Side-chain preferences of a minibinder against a MarR family regulator

The site considered here posed a problem of mixed chemistry. It spanned helix, strand and loop, and set proline and aromatic rings among threonines and charged side chains, so that a binder had to cover nonpolar surface while accommodating the polar groups beside it. The target was a DNA-binding transcriptional regulator of the MarR family from Actinomycetes, and the binder was a helical minibinder of 79 residues. All structures and effects on binding were predicted by computation, and none was measured.

Target sequence: MDAPATPADADDPSPPDIGRALRSAGLRLAQLNRRIGVALGLRDVDMDCFELITRLGPMTPGGLARAASLHPATVTGILDRLERAGWVGRTRDPADRRLVRIQALPERYTEVFTLFAGMNDAVERICSGYRDDDLRLIADFLQRVAEAGRVAVAALAERPAAPRPAERPTDRPTASA

Starting binder sequence: SPDLDDEGIVQFMAQLNDQSPRLFRFLVRLMQSEHKKSVMELLRTGDEAKLEELAAKLSPEDAAKIREIYEFLQKFRRQ

In the starting model, D6, I9, V10 and M13 of the binder's first helix gathered around target P106, joined by M40 from the third helix. Binder N17, together with F24, R25 and V28 of the second helix, surrounded target F113, while binder M13 and F24 both met target Y109. Binder E7 formed a salt bridge with target R101, and binder Q32 a hydrogen bond with target T114. Each mutant was made from the current lead and compared with it, and its changes were carried forward only if it ranked higher.

Where D6R and R25W were made together, the binder's predicted affinity slipped. Binder D6 had rested against target P106 and binder R25 against target F113, but the mutant could not be placed reliably on the target. One change reversed a charge and the other exchanged a flexible cation for a bulky ring. Either could have been responsible, and neither was kept.

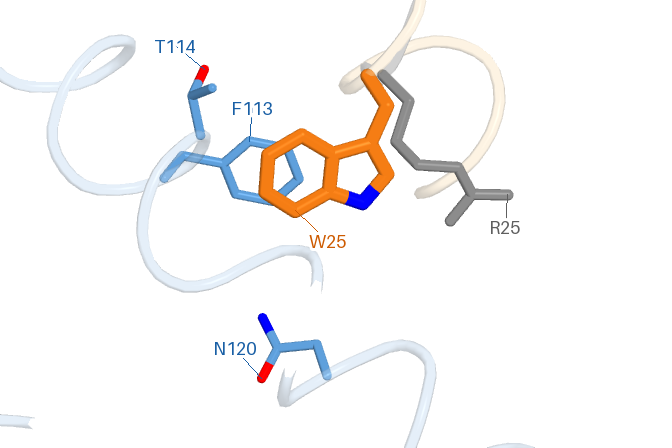
The R25W change is shown near target F113, T114 and N120, with the mutant laid onto the earlier design's pose, the old side chain in gray, the new one in orange and target residues in blue. Here and below, any dashes link polar atoms that lie close in one sampled model; the text follows the consensus of the predictions, so the two can differ.

A14V, in the first helix, likely made the design a much tighter binder than the current lead. The alanine had only grazed target Y109, whereas the valine packed against it, and binder E7 gained a contact with target Q103. The two added methyl groups plausibly filled space beside the aromatic ring, burying nonpolar surface with little flexibility to lose. This mutant became the current lead.

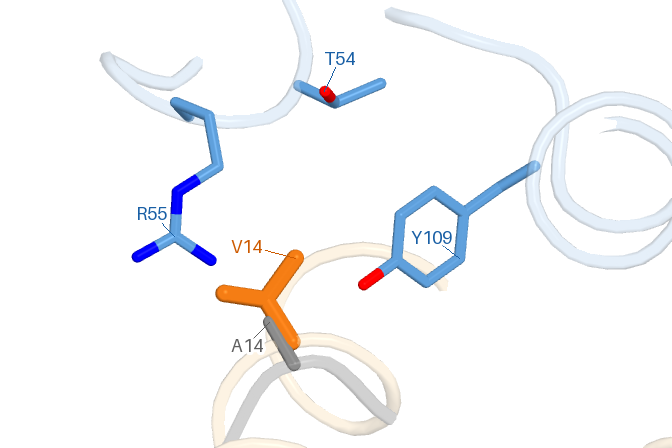
The A14V change is shown with target T54, R55 and Y109.

The change D18F was made in the first helix, and the predicted outcome for binding was a decline. Neither aspartate nor phenylalanine held a steady contact with the target, although binder D6 lost its contact with target L105. The contacts did not readily explain the result, and the aspartate was retained.

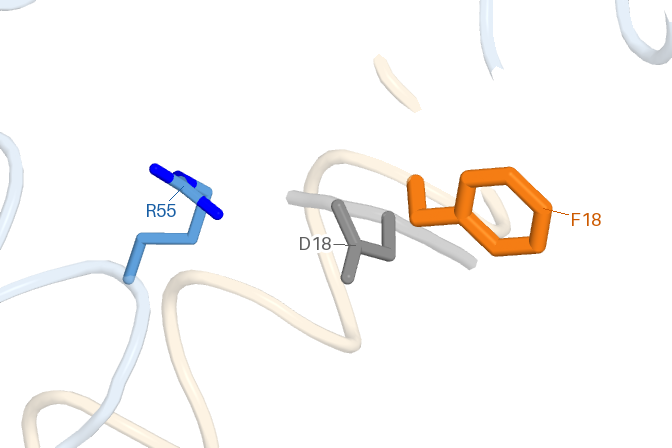
The D18F change is shown beside target R55.

With V10W in place, modelled binding fell sharply. The first-helix valine had sat against target A104 and P106. Tryptophan kept both and also reached target T54, L105 and Y109, while binder M40 gained target E107 and binder D6 lost target L105. Touching more residues thus did not amount to a better fit, and the large indole may have wedged the helix out of its preferred seat.

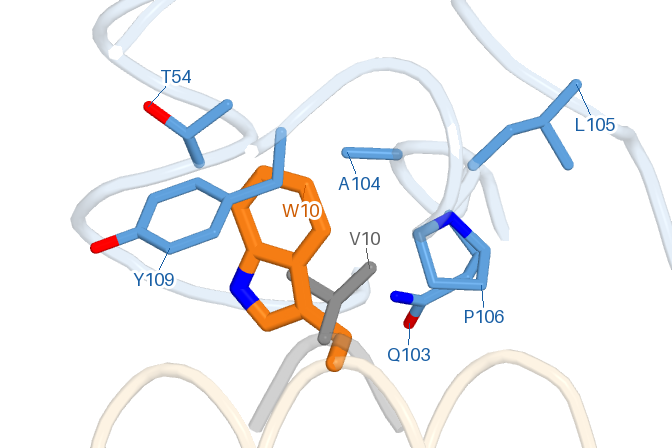
The V10W change is shown among target T54, A104, L105, P106 and Y109.

The R25L change seemed to hurt predicted binding severely. In the current lead, this second-helix arginine lay against target F113 and formed salt bridges with target D121 and E124, whereas the leucine mutant had no dependable bound arrangement. Arginine can lay its long stem on a ring while presenting a positive charge to nearby carboxylates. Leucine offered only the nonpolar part of that chemistry, which probably accounted for the loss.

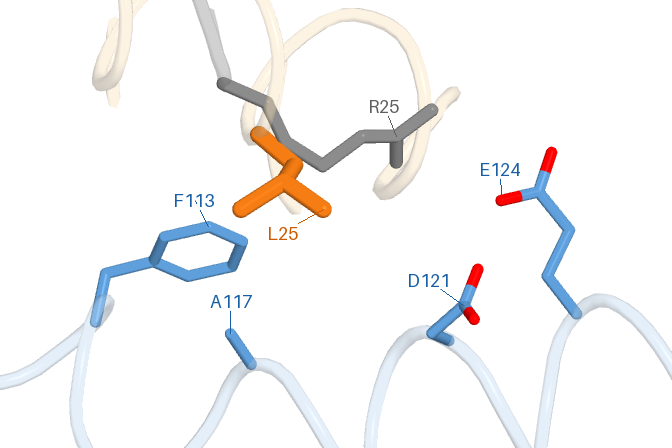
The R25L change is shown with target F113, A117, D121 and E124.

When the binder carried V10Y and K36Y, its expected affinity for the target fell steeply. Binder V10 had contacted target A104 and P106, and K36 in the third helix had lain against target E107, but the model gave no trustworthy position for either tyrosine. The decline agreed with the poor showing of tryptophan at binder position 10, although removing a lysine from beside an acidic residue could also have contributed.

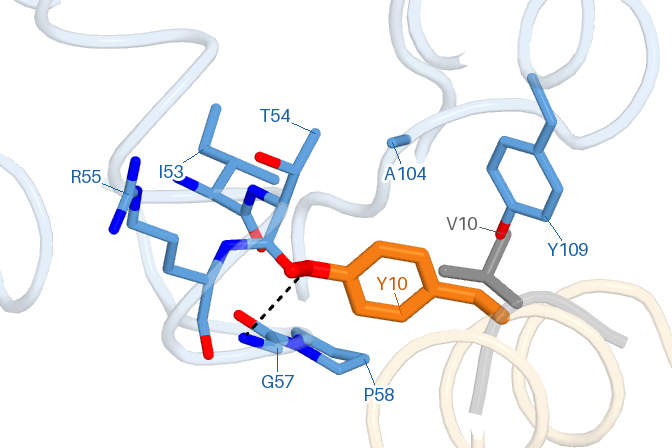
The V10Y change is shown near target T54, R55, P58, A104 and Y109.

Where I9V was made, the computed affinity was essentially preserved. Both side chains reached from the first helix to target P106, suggesting that the extra carbon of isoleucine added little to the contact with the proline ring. As there was no clear gain, the current lead kept isoleucine.

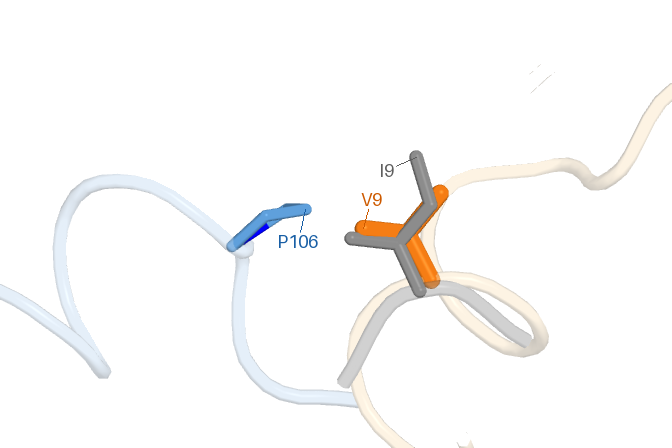
The I9V change is shown beside target P106.

I9Y likely made the design a far looser binder than the current lead. Isoleucine had packed against target P106, but with tyrosine no binding mode could be assigned with confidence. Taken with the valine mutant, this suggested that the position accepted compact branched side chains and was poorly suited to a long aromatic one with a polar tip.

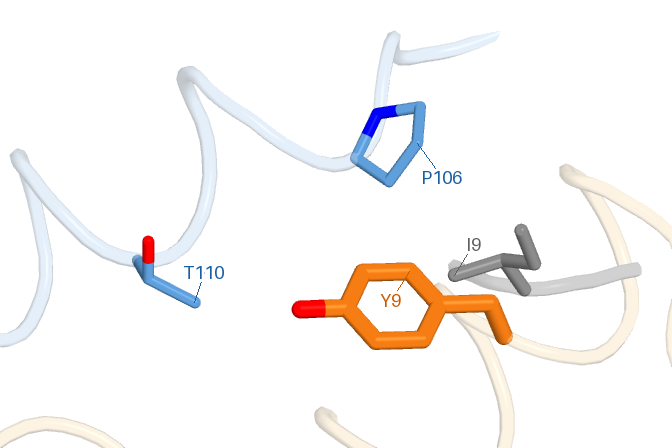
The I9Y change is shown with target P106 and T110.

Two changes, V28M and M31G, were made in the second helix, and the predicted outcome was a large decline. Binder V28 had covered target T110 and F113, and binder M31 had touched target E107 and T110. The placement of the mutant was too uncertain to define new contacts. Glycine removed a packing side chain and may have destabilised the helix, while methionine may have been too long for position 28, but the two effects could not be separated.

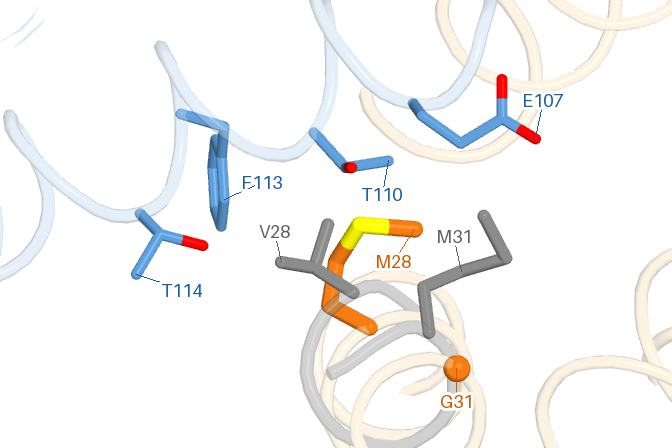
The V28M and M31G changes are shown with target E107, T110, F113 and T114.

With V14L in place, predicted binding fell. Leucine still met target Y109, as valine had, but binder V10 lost target A104 and binder M13 lost target T110. In this background, the longer side chain may have kept its own contact at the expense of its neighbours along the first helix. Valine was retained.

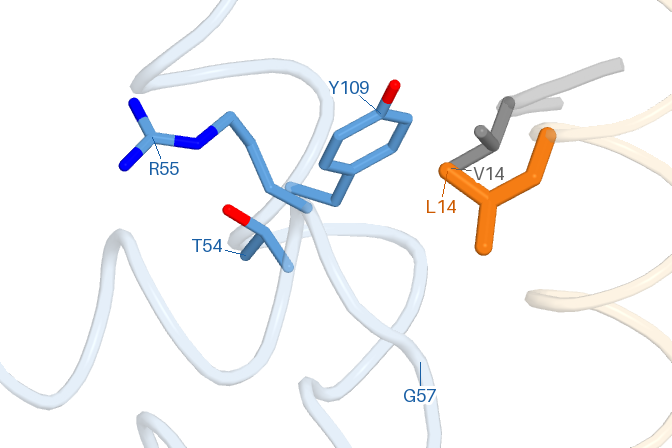
The V14L change is shown with target T54, R55, G57 and Y109.

The Q32L change seemed to weaken binding in the model. The second-helix glutamine had both packed against target T114 and hydrogen-bonded to it, whereas leucine scarcely reached it. A new contact between binder V10 and target L105 did not compensate. The threonine was presumably better served by an amide than by a hydrocarbon side chain that could form no hydrogen bond.

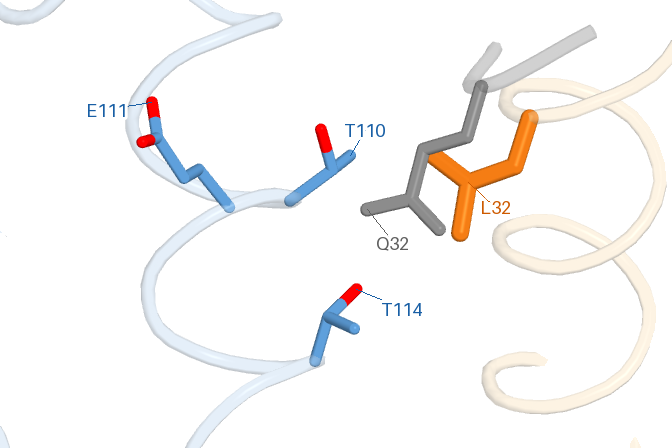
The Q32L change is shown near target T110, E111 and T114.

When the binder carried V28I, its predicted affinity dropped. Isoleucine touched target T110 and F113 just as valine had, so the contacts alone did not explain the difference. One reading was that valine already filled the space between the second helix and the target, leaving no comfortable room for another carbon.

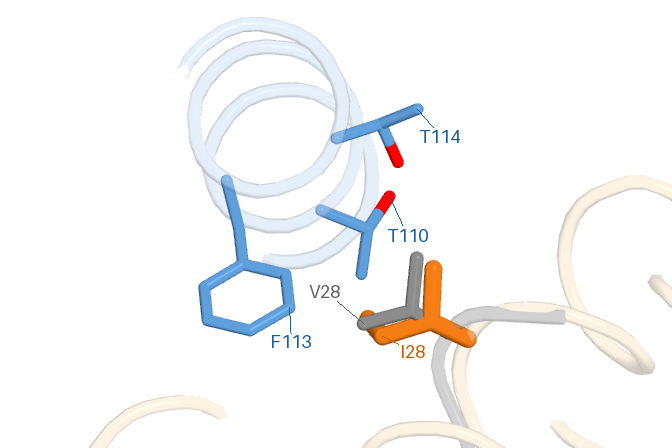
The V28I change is shown with target T110, F113 and T114.

Where E7Y and N17E were made together in the first helix, the predicted affinity climbed. At binder position 7, tyrosine gave up the salt bridge to target R101, kept the contacts with target P58 and Q103, and both touched target G57 and hydrogen-bonded to its backbone. Binder N17 had by then only brushed target Y109 and F113, whereas glutamate formed a hydrogen bond with the former and packed against the latter. A carboxylate is a good acceptor for a tyrosine hydroxyl, but neither change was tested alone, so neither could be given the credit. Both joined V14 in the current lead.

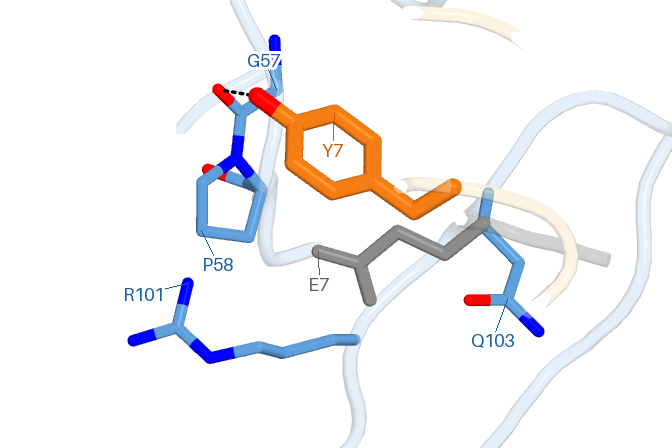
The E7Y change is shown with target G57, P58, R101 and Q103.

V14L, made in this new background, likely left the binder neither tighter nor looser. Valine now contacted target R55 and Y109, while leucine contacted target T54 and Y109. Binder V10 and M13 again lost target A104 and T110, respectively, so those losses could not by themselves explain the earlier decline. The cost of leucine apparently depended on its surroundings, and valine stayed.

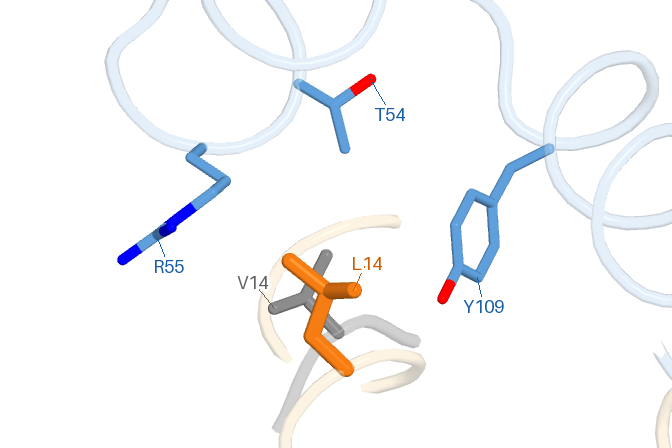
The V14L change is shown beside target T54, R55 and Y109.

The change M13W was made in the first helix, and the computed outcome for binding was a decline. Tryptophan met the same target residues as methionine, namely P106, Y109 and T110, while binder K36 lost its contact with target E107. A flexible methionine could probably conform to this uneven surface better than a broad, rigid ring, and it was kept.

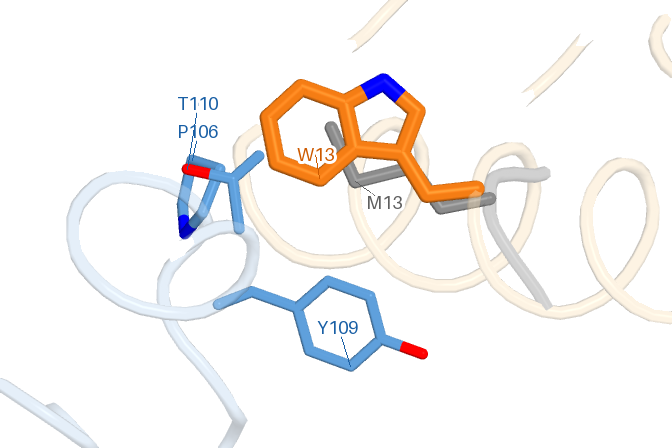
The M13W change is shown among target P106, Y109 and T110.

With Y7G in place, predicted binding rose markedly. The tyrosine's contacts with target G57, P58 and Q103 gave way to a hydrogen bond between the glycine backbone and target Q103. Binder Q11 took over the packing against target G57 and P58, and binder M31 reached target P106, although binder M13 lost target T110. Glycine usually costs a helix some stability, but removing the side chain may have let the first helix settle more closely against the target's loop and strand. This mutant became the current lead.

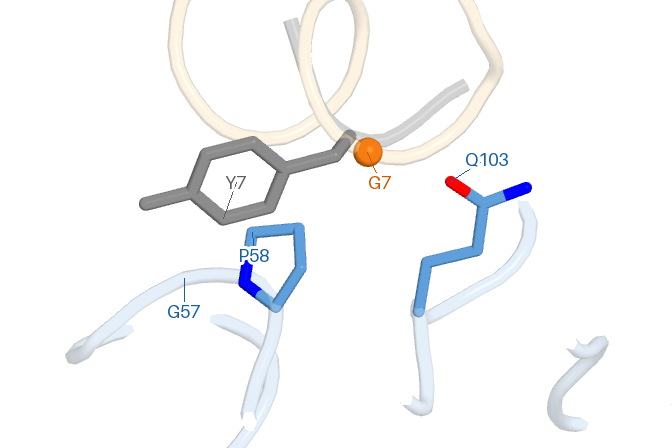
The Y7G change is shown with target G57, P58 and Q103.

The V28Q change seemed to hurt modelled binding badly. Glutamine kept the contact with target F113 and formed a hydrogen bond to target T114, but gave up valine's packing against target T110. Elsewhere, binder V10 gained target L105 and binder M13 regained target T110, while binder M31 lost target P106. The new hydrogen bond probably did not repay the cost of putting a longer, polar side chain into a close nonpolar contact, where even isoleucine had been unfavourable.

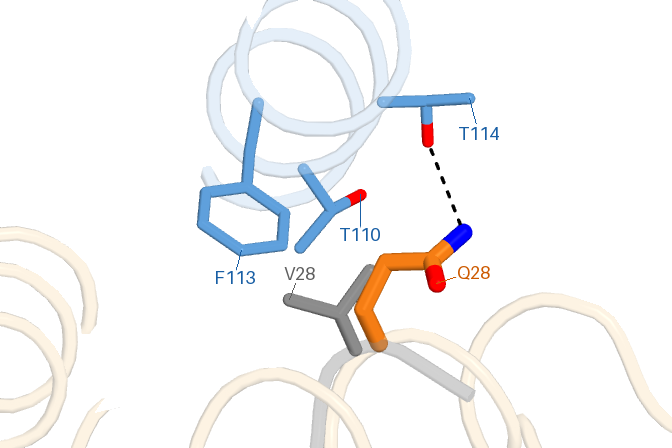
The V28Q change is shown near target T110, F113 and T114.

When the binder carried Q11I, its expected affinity held about steady. Isoleucine lay against target G57 and P58, as glutamine had, which suggested that this first-helix position could cover the loop without needing an amide. The change was not carried forward.

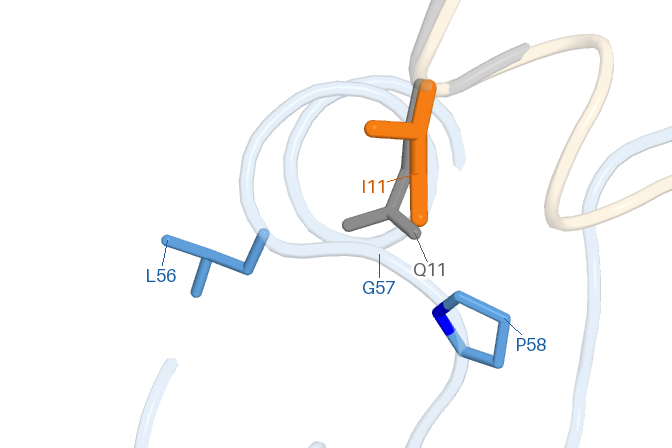
The Q11I change is shown with target L56, G57 and P58.

The best design overall was therefore the one obtained with Y7G. It differed from the start by E7G, A14V and N17E, and was predicted to bind far better, through a confidently modelled interface.

Final binder sequence: SPDLDDGGIVQFMVQLEDQSPRLFRFLVRLMQSEHKKSVMELLRTGDEAKLEELAAKLSPEDAAKIREIYEFLQKFRRQ

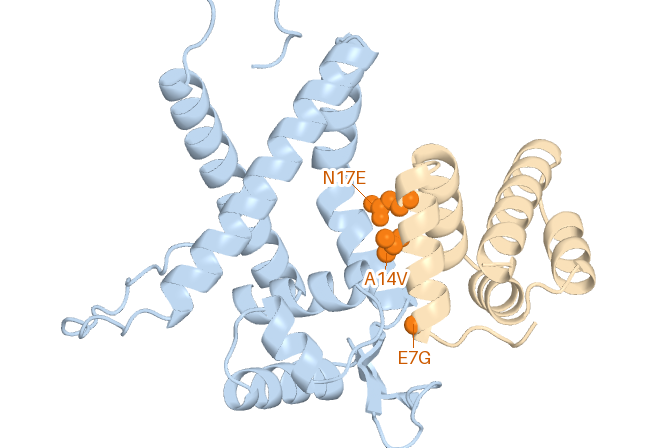
The whole final complex is shown with the target in pale blue, the binder in pale orange and the side chains that differ from the start as orange spheres.

Taken together, the predictions favoured closely fitted nonpolar side chains over target P106, Y109, T110 and F113. Valine was the preferred residue at binder positions 10, 14 and 28. Alanine appeared too small at position 14 and leucine gave no advantage there, while every larger residue tried at position 10 or 28 came with a decline. Position 9 accepted isoleucine or valine, and position 13 preferred methionine to tryptophan. Binder D6, F24, M31 and M40 completed this surface, although none was varied alone. Opposite target Q103, the predictions favoured glycine at binder position 7, with glutamine or isoleucine at position 11 covering the neighbouring loop.

Around this core, the predictions favoured polar residues matched to their partners. In the final model, binder E17 hydrogen-bonded to target Y109 and, like binder D18, formed a salt bridge with target R55. Binder R25 lay on target F113 and paired with target E124, binder Q32 hydrogen-bonded to target T114, and binder K36 paired with target E107. The changes to avoid, on these predictions, were large aromatic residues at binder positions 9, 10 and 13, added length at position 28, and nonpolar replacements for binder D18, R25 and Q32.